# Minibinder variants against an Actinomycetes DUF4240 domain-containing protein

This site on the DUF4240 domain-containing protein from Actinomycetes posed a mixed chemical problem: covering exposed aromatic side chains while satisfying a nearby carboxylate and backbone groups that would otherwise bond to water. All structures and binding effects described here were computed, and none was measured.

Target sequence: MTDDGRRDLARMRASARVWPELRCEPGPDAGFPEDVNFERRAEVLRALQHDRRPGDLELVRWLLAQEVAQCRRSWGLAEETQLAGYLLAEYRQVEDVWLQWDLKSANFDTQCGYDGLYLVAAGVTATIEFVRASEHADRDAVLAYLHNADGVPEWSEPELAAWFAARREWFPATPG

Starting binder sequence: MSKSEKLAKELKKHYDFWKKKHNAPPNEEIEEVIDLIESAEDDEEVYDIAEEHLKGAFEGIYKAVKEYLK

The predicted pose of the binder on its target:
Amino acid sequence: MTDDGRRDLARMRASARVWPELRCEPGPDAGFPEDVNFERRAEVLRALQHDRRPGDLELVRWLLAQEVAQCRRSWGLAEETQLAGYLLAEYRQVEDVWLQWDLKSANFDTQCGYDGLYLVAAGVTATIEFVRASEHADRDAVLAYLHNADGVPEWSEPELAAWFAARREWFPATPG
Amino acid sequence: MSKSEKLAKELKKHYDFWKKKHNAPPNEEIEEVIDLIESAEDDEEVYDIAEEHLKGAFEGIYKAVKEYLK
Repeated sequence: MTDDGRRDLARMRASARVWPELRCEPGPDAGFPEDVNFERRAEVLRALQHDRRPGDLELVRWLLAQEVAQCRRSWGLAEETQLAGYLLAEYRQVEDVWLQWDLKSANFDTQCGYDGLYLVAAGVTATIEFVRASEHADRDAVLAYLHNADGVPEWSEPELAAWFAARREWFPATPG
Repeated sequence: MSKSEKLAKELKKHYDFWKKKHNAPPNEEIEEVIDLIESAEDDEEVYDIAEEHLKGAFEGIYKAVKEYLK
């Protein structure tokens, strides 16, 4: 965590007017369009890793949305992109399944490497019930994804708990 | 169906899903990797393909292939 990341986080908490300064902004390279603010957002995400607060939910949603925009324009799945998804997952909100699905399906690399368990962070049963009741355009795709070939939920609540434990070890809150 | 053919089928399924969802043009580099994996004779060859074609360039796919090889 850098001083610049901590400073940007404090500024973003103080005013949503600051957020566009860190928006996903494509570079000019059509063959490899790079997000010019990717590293700045990564530093904020690392600051959040060590100082996440209940009031940061909307900020974390916004940051993950920028990672979705970046992934849709490029190839790759960065560790800090996974960190953003994990930080959002810890808020356990069922409605965030859609943002998590947006990331999971953003490019081929995220489709293969971004964990499906991010989608069910609020609970396996709770998420499936929420998706089933929804009018969202991706409802059927997500519902199908959340079940195996036998029609049983792909993941269990104990698997989700184990996944959170592993994510917390990979992205520890305790600062170095 | 061999282990490598099964992996190649799974990668093709995800690749087709991604292309359709985003109306993306074909990616010849990824299609070549899928073909190479499909034709691989053993896990060592799949590992070599991943190290040569995926590592550094397609880190998510690289991780998925390495997990498969465990």

The helical binder had 70 residues, so all higher residue numbers belong to the target. It initially gathered around target Trp75, in a loop, and Phe108, Asp109 and Cys112, in a helical stretch. Each candidate was made from the best design so far, and its changes were carried forward only where stated.

## The surface around target Trp75 and Phe108

The first candidate was Trp18Phe + Ile61Lys + Ala64Glu. Trp18, in binder helix 1, had touched target Trp75, Asn107 and Phe108; in helix 4, Ile61 had met Phe108 and Asp109, and Ala64 had met Cys112. Predicted affinity was compromised. No reliable pose emerged, possibly because the new charges faced a largely nonpolar patch.

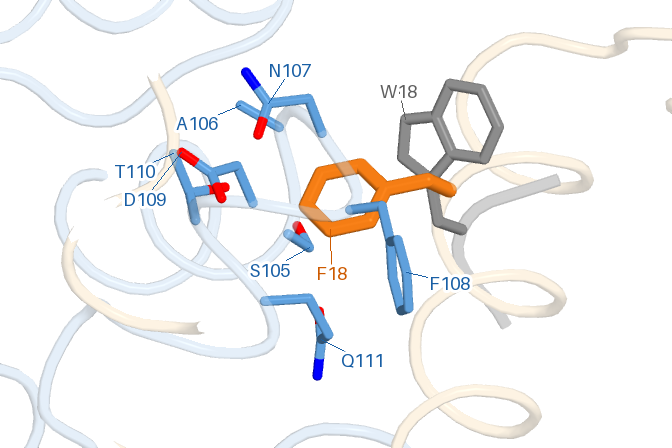
Trp18Phe is overlaid on the earlier pose near target Asn107 and Phe108, with the old side chain gray, the new one orange and target residues blue. Here and below, any dashes link polar atoms that lie close in one sampled model; the text goes by what most predictions agree on, which may be fewer bonds.

His14Phe + Ile30Tyr + Gly60Arg changed residues that had touched target Phe108, Trp75 and Asp109, respectively, the last through a hydrogen bond from the glycine backbone. Compared with the best design so far, this binder showed a predicted loss of affinity. Its placement was uncertain, and crowding by arginine was one possible cause.

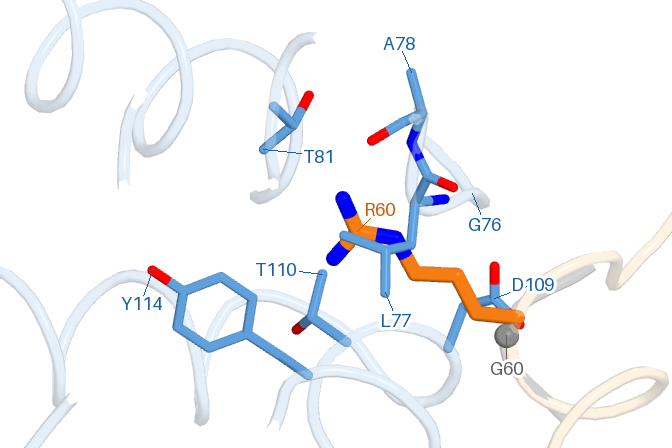
Gly60Arg is overlaid on the earlier pose near target Leu77 and Asp109.

In Phe17Gln + Phe58Pro, Phe17 had lacked a steady partner, whereas the loop residue Phe58 had rested against target Trp75. With these changes, modelled binding appeared diminished. The complex was poorly defined; proline may have removed aromatic packing or distorted the loop.

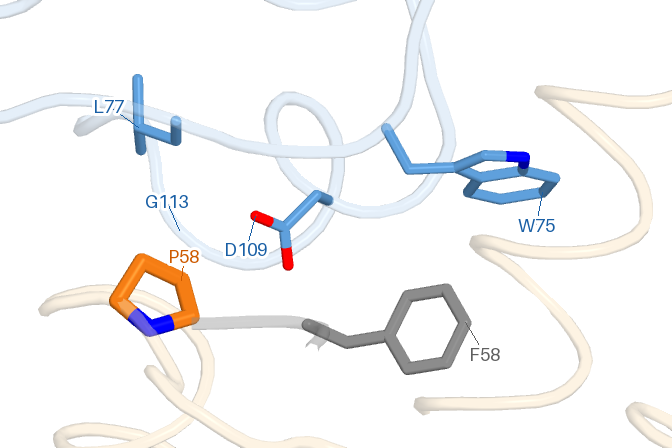
Phe58Pro is overlaid on the earlier pose near target Trp75 and Asp109.

Phe58Arg changed that same neighbour of target Trp75 alone. Predicted binding strength seemed lower than for the best design so far. No dependable pose was found, suggesting that a flexible cation was a poor substitute for the ring.

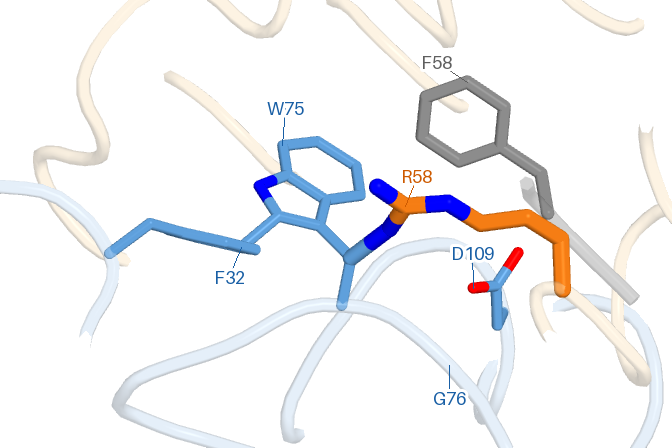
Phe58Arg is shown with target Trp75, Gly76 and Asp109.

Phe17Tyr + Trp18Ile + Lys21Tyr altered helix 1, where Trp18 had reached both target aromatics and Lys21 had grazed Ser105. Computed affinity was compromised. The binder could not be placed reliably, perhaps because branched isoleucine covered less surface than tryptophan.

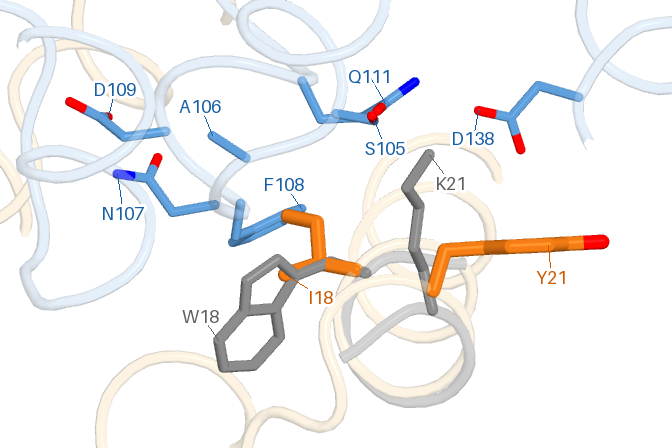
Trp18Ile + Lys21Tyr is overlaid on the earlier pose near target Ser105 and Phe108.

Phe58Trp + Ala64Phe enlarged the residues facing target Trp75 and Cys112. Relative to the best design so far, predicted affinity showed essentially no change, and the starting design was retained. Both contacts persisted and Trp58 also reached Gly76, so the larger rings seemed tolerated without a net benefit.

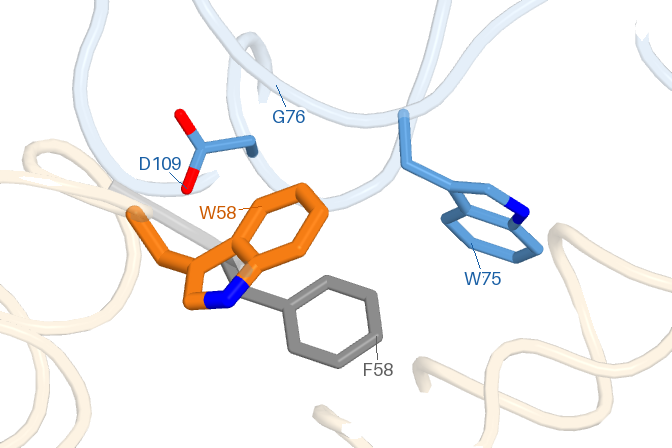
Phe58Trp is shown with target Trp75, Gly76 and Asp109.

## The end of helix 1 and its adjoining loop

In His22Asn + Ala24Met, His22 had lain against target Arg72 and Ala106, hydrogen-bonding to the latter's backbone, while Ala24 had made no lasting contact. In their presence, predicted binding appeared enhanced, and both changes were carried forward. Asn22 kept the hydrogen bond, and Met24 lay along target Arg73, Ser74 and Trp75, although binder Trp18 lost contact with Trp75. The methionine's reach plausibly helped, but neither change was tested alone.

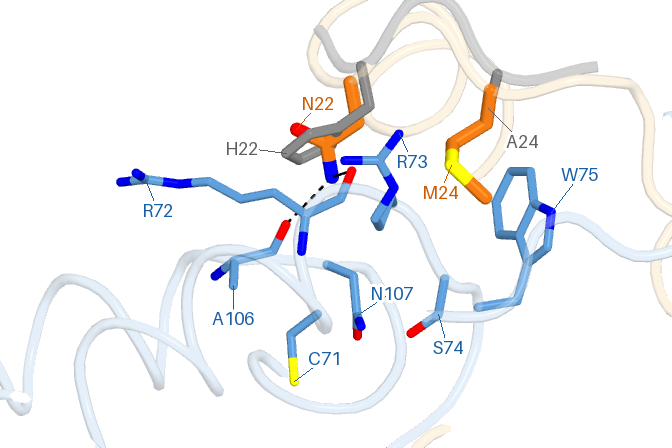
His22Asn + Ala24Met is shown near target Arg72, Trp75 and Ala106, with the old binder overlaid on the new pose.

## Helices 1 and 4 along target Ser105 to Cys112

Ala64Met lengthened a side chain that had touched only target Cys112. Predicted binding strength was far higher than for the best design so far, and the change was kept. Met64 contacted both Phe108 and Cys112, and the backbone of binder Glu59 gained a hydrogen bond to Asp109. A flexible nonpolar chain probably fitted this surface better than short alanine or the rigid phenylalanine tried earlier.

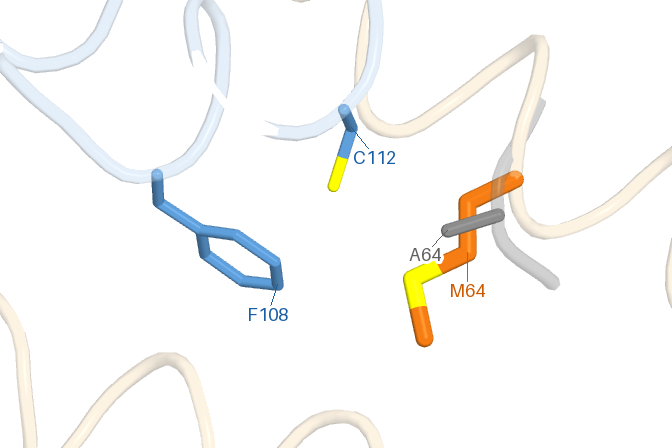
Ala64Met is shown with target Phe108 and Cys112.

Tyr15Ala + Asn22Ser + Phe58Ile came next. Tyr15 had bridged target Trp75 and Phe108, Asn22 had engaged Arg72 and the Ala106 backbone, and Phe58 had touched Trp75. Predicted affinity was severely compromised. No trustworthy pose remained, consistent with too much packing having been stripped from around Trp75.

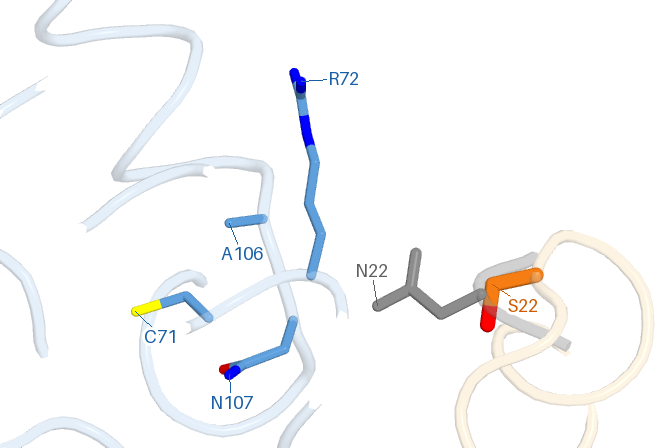
Asn22Ser is overlaid on the earlier pose near target Arg72 and Ala106.

Ile61Phe replaced a residue that had contacted target Phe108 and Asp109 and bonded to Asp109 through its own backbone. Against the best design so far, this binder showed a large predicted loss of affinity. Phe61 touched Trp75 and Phe108 but released Asp109. Binder Trp18 and Pro25 gained contacts with Trp75, while Tyr15 left Phe108 and Trp18 left Ser105 and Ala106. The bulky ring apparently shifted the whole interface.

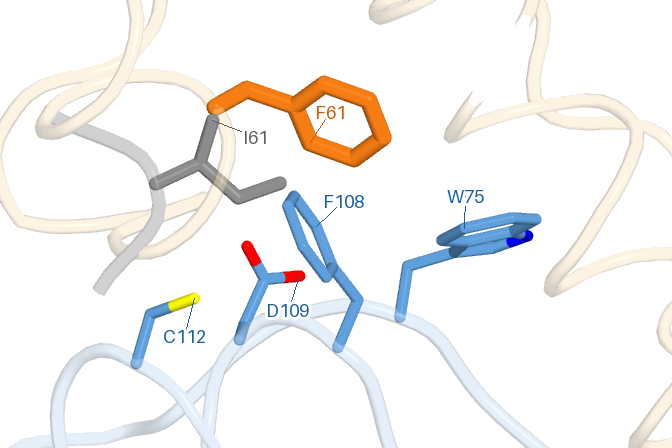
Ile61Phe is shown with target Trp75, Phe108 and Asp109.

Trp18Phe + Ala57Ile + Ile61Thr changed that isoleucine together with Trp18, which by then spanned target Ser105 to Phe108 and Gln111, and Ala57, which skimmed Gly76 and Asp109. Modelled binding appeared enhanced, and all three changes were carried forward. Phe18 preserved the tryptophan's contacts, while Ile57 found no steady partner. Thr61 touched Phe108 and Cys112, kept the backbone bond to Asp109 and added a side-chain hydrogen bond to it. Binder Leu11 gained contact with Phe108, His14 reached Gln111, and Lys21 bonded to the Ser105 backbone. A small hydroxyl-bearing residue likely suited the carboxylate, although its contribution was not isolated.

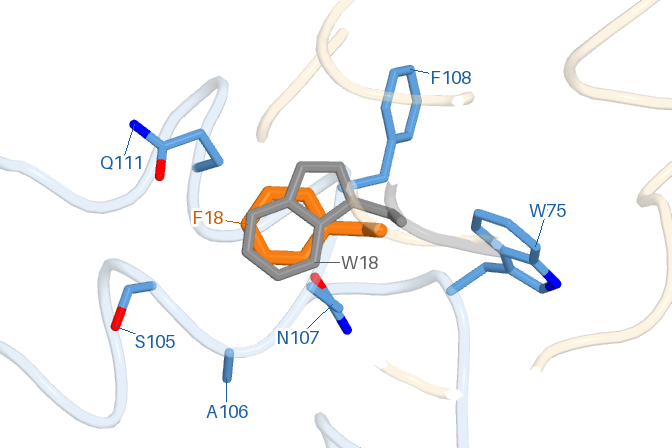
Trp18Phe is shown with target Ser105, Phe108 and Gln111.

Lys21Leu + Gly60Gln + Thr61Tyr replaced hydrogen-bonding residues: Lys21 had bonded to the target Ser105 backbone, and the others to Asp109. Expected binding strength was far lower than for the best design so far. No clear pose resulted. Leucine could not supply lysine's side-chain bond, and the larger residues probably crowded Asp109.

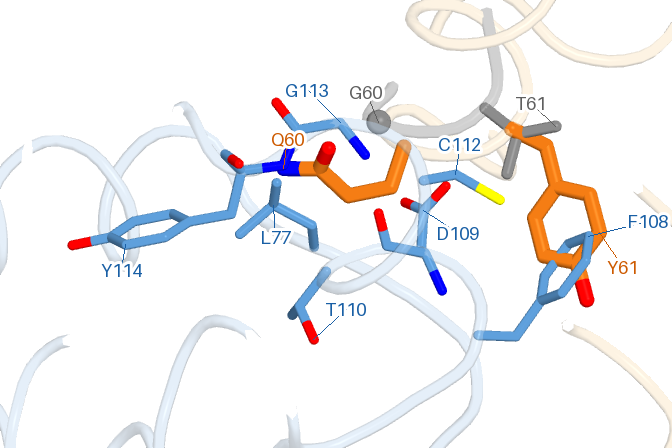
Gly60Gln + Thr61Tyr is overlaid on the earlier pose near target Asp109 and Cys112.

Phe18Leu removed the ring lying across target Ser105 to Phe108 and Gln111. Computed affinity was heavily compromised. Leu18 retained Ser105, Asn107 and Gln111 but lost Ala106 and Phe108, and binder Lys21 lost its hydrogen bond. A flat ring seemed necessary to cover this stretch, in keeping with the earlier candidate containing Ile18.

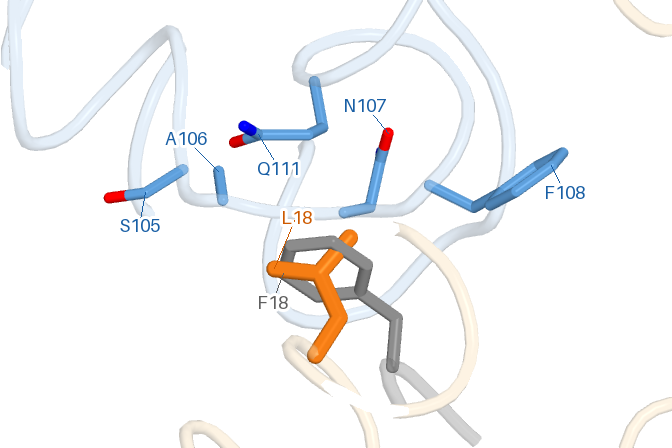
Phe18Leu is shown with target Ala106, Phe108 and Gln111.

## The aromatic contacts and the start of helix 4

In Tyr15Leu + Ile30Phe + Gly60His, Tyr15 and Ile30 of helix 2 had each touched target Trp75 and Phe108, while Gly60 had bonded to Asp109. Compared with the best design so far, the candidate showed a steep loss of predicted affinity. With no reliable pose, altered aromatic packing could not be distinguished from crowding at position 60.

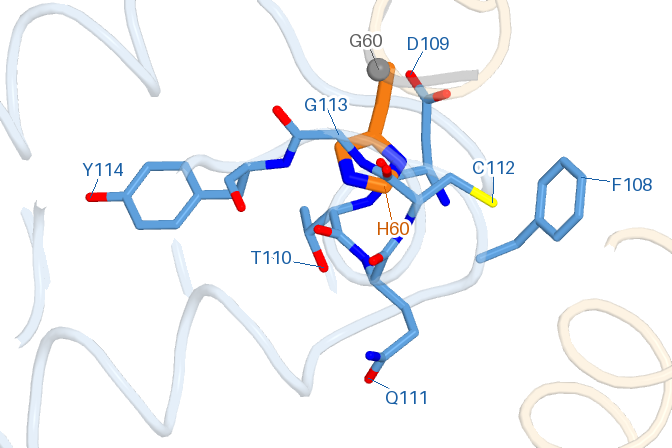
Gly60His is overlaid on the earlier pose near target Asp109 and Gly113.

Phe18His + Phe58Tyr introduced more polar rings where Phe18 had covered the stretch around target Phe108 and Phe58 had touched Trp75 and Asp109. Predicted binding appeared largely unaffected, and the changes were not kept. His18 lost Ala106 but held Phe108 and hydrogen-bonded to Gln111, Tyr58 preserved its contacts, and binder Asn22 bonded to the Arg72 backbone. The new bonds may only have repaid the cost of removing polar groups from water.

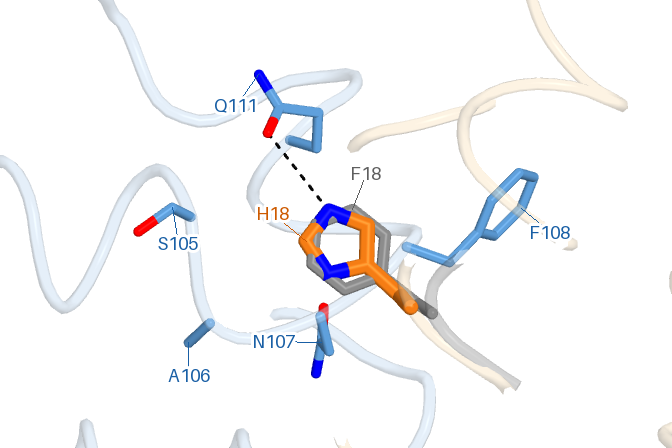
Phe18His is shown with target Asn107, Phe108 and Gln111.

Leu11Met + Gly60Leu + Met64Ile changed partners of target Phe108, Asp109 and Cys112, respectively. Modelled binding strength seemed far lower than for the best design so far. The binder had no well-defined placement; leucine may have obstructed the approach of helix 4, and isoleucine may have lacked methionine's reach.

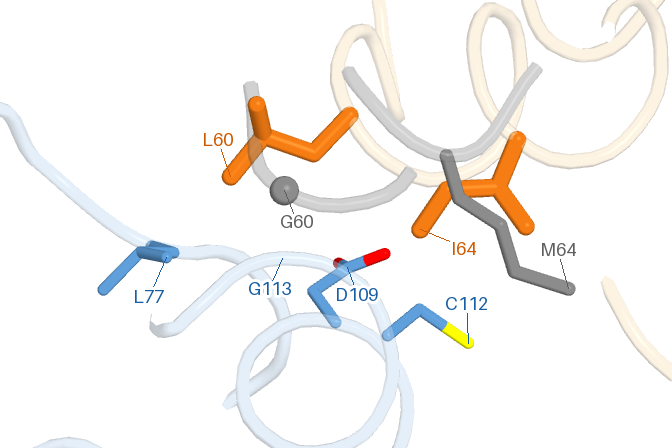
Gly60Leu + Met64Ile is shown with target Asp109, Cys112 and Gly113.

## The whole interface

The best design overall carried Trp18Phe + His22Asn + Ala24Met + Ala57Ile + Ile61Thr + Ala64Met. It was predicted to bind far better than the starting design, with a confidently modelled interface.

Final binder sequence: MSKSEKLAKELKKHYDFFKKKNNMPPNEEIEEVIDLIESAEDDEEVYDIAEEHLKGIFEGTYKMVKEYLK

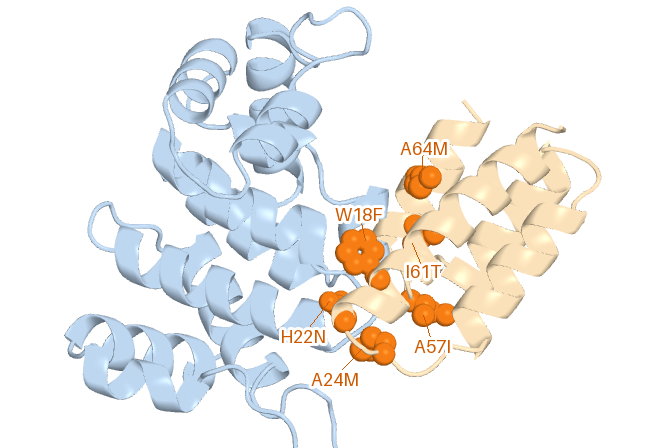
The final complex is shown with the target pale blue, the binder pale orange and side chains that differ from the start as orange spheres.

The predictions favored a largely nonpolar enclosure for target Trp75 and Phe108, including binder Leu11, Tyr15 and Ile30, with aromatic rings at positions 18 and 58. Methionine at 64, beside target Cys112, was the only predicted gain traced to a single change. Methionine at 24 along the target loop and threonine at 61 beside Asp109 were favored within combinations. Polar contacts completed the model: the backbone of binder residues 59 to 61 bonded to Asp109, Lys21 and Asn22 bonded to the target backbone, and Lys63 formed a salt bridge with Asp115.

The predictions disfavored leucine at 18, arginine at 58 and a bulky ring at 61. Every candidate that replaced Gly60 also fared worse, though always alongside other changes. On balance, they favored keeping glycine there, followed by a compact residue able to hydrogen-bond to target Asp109.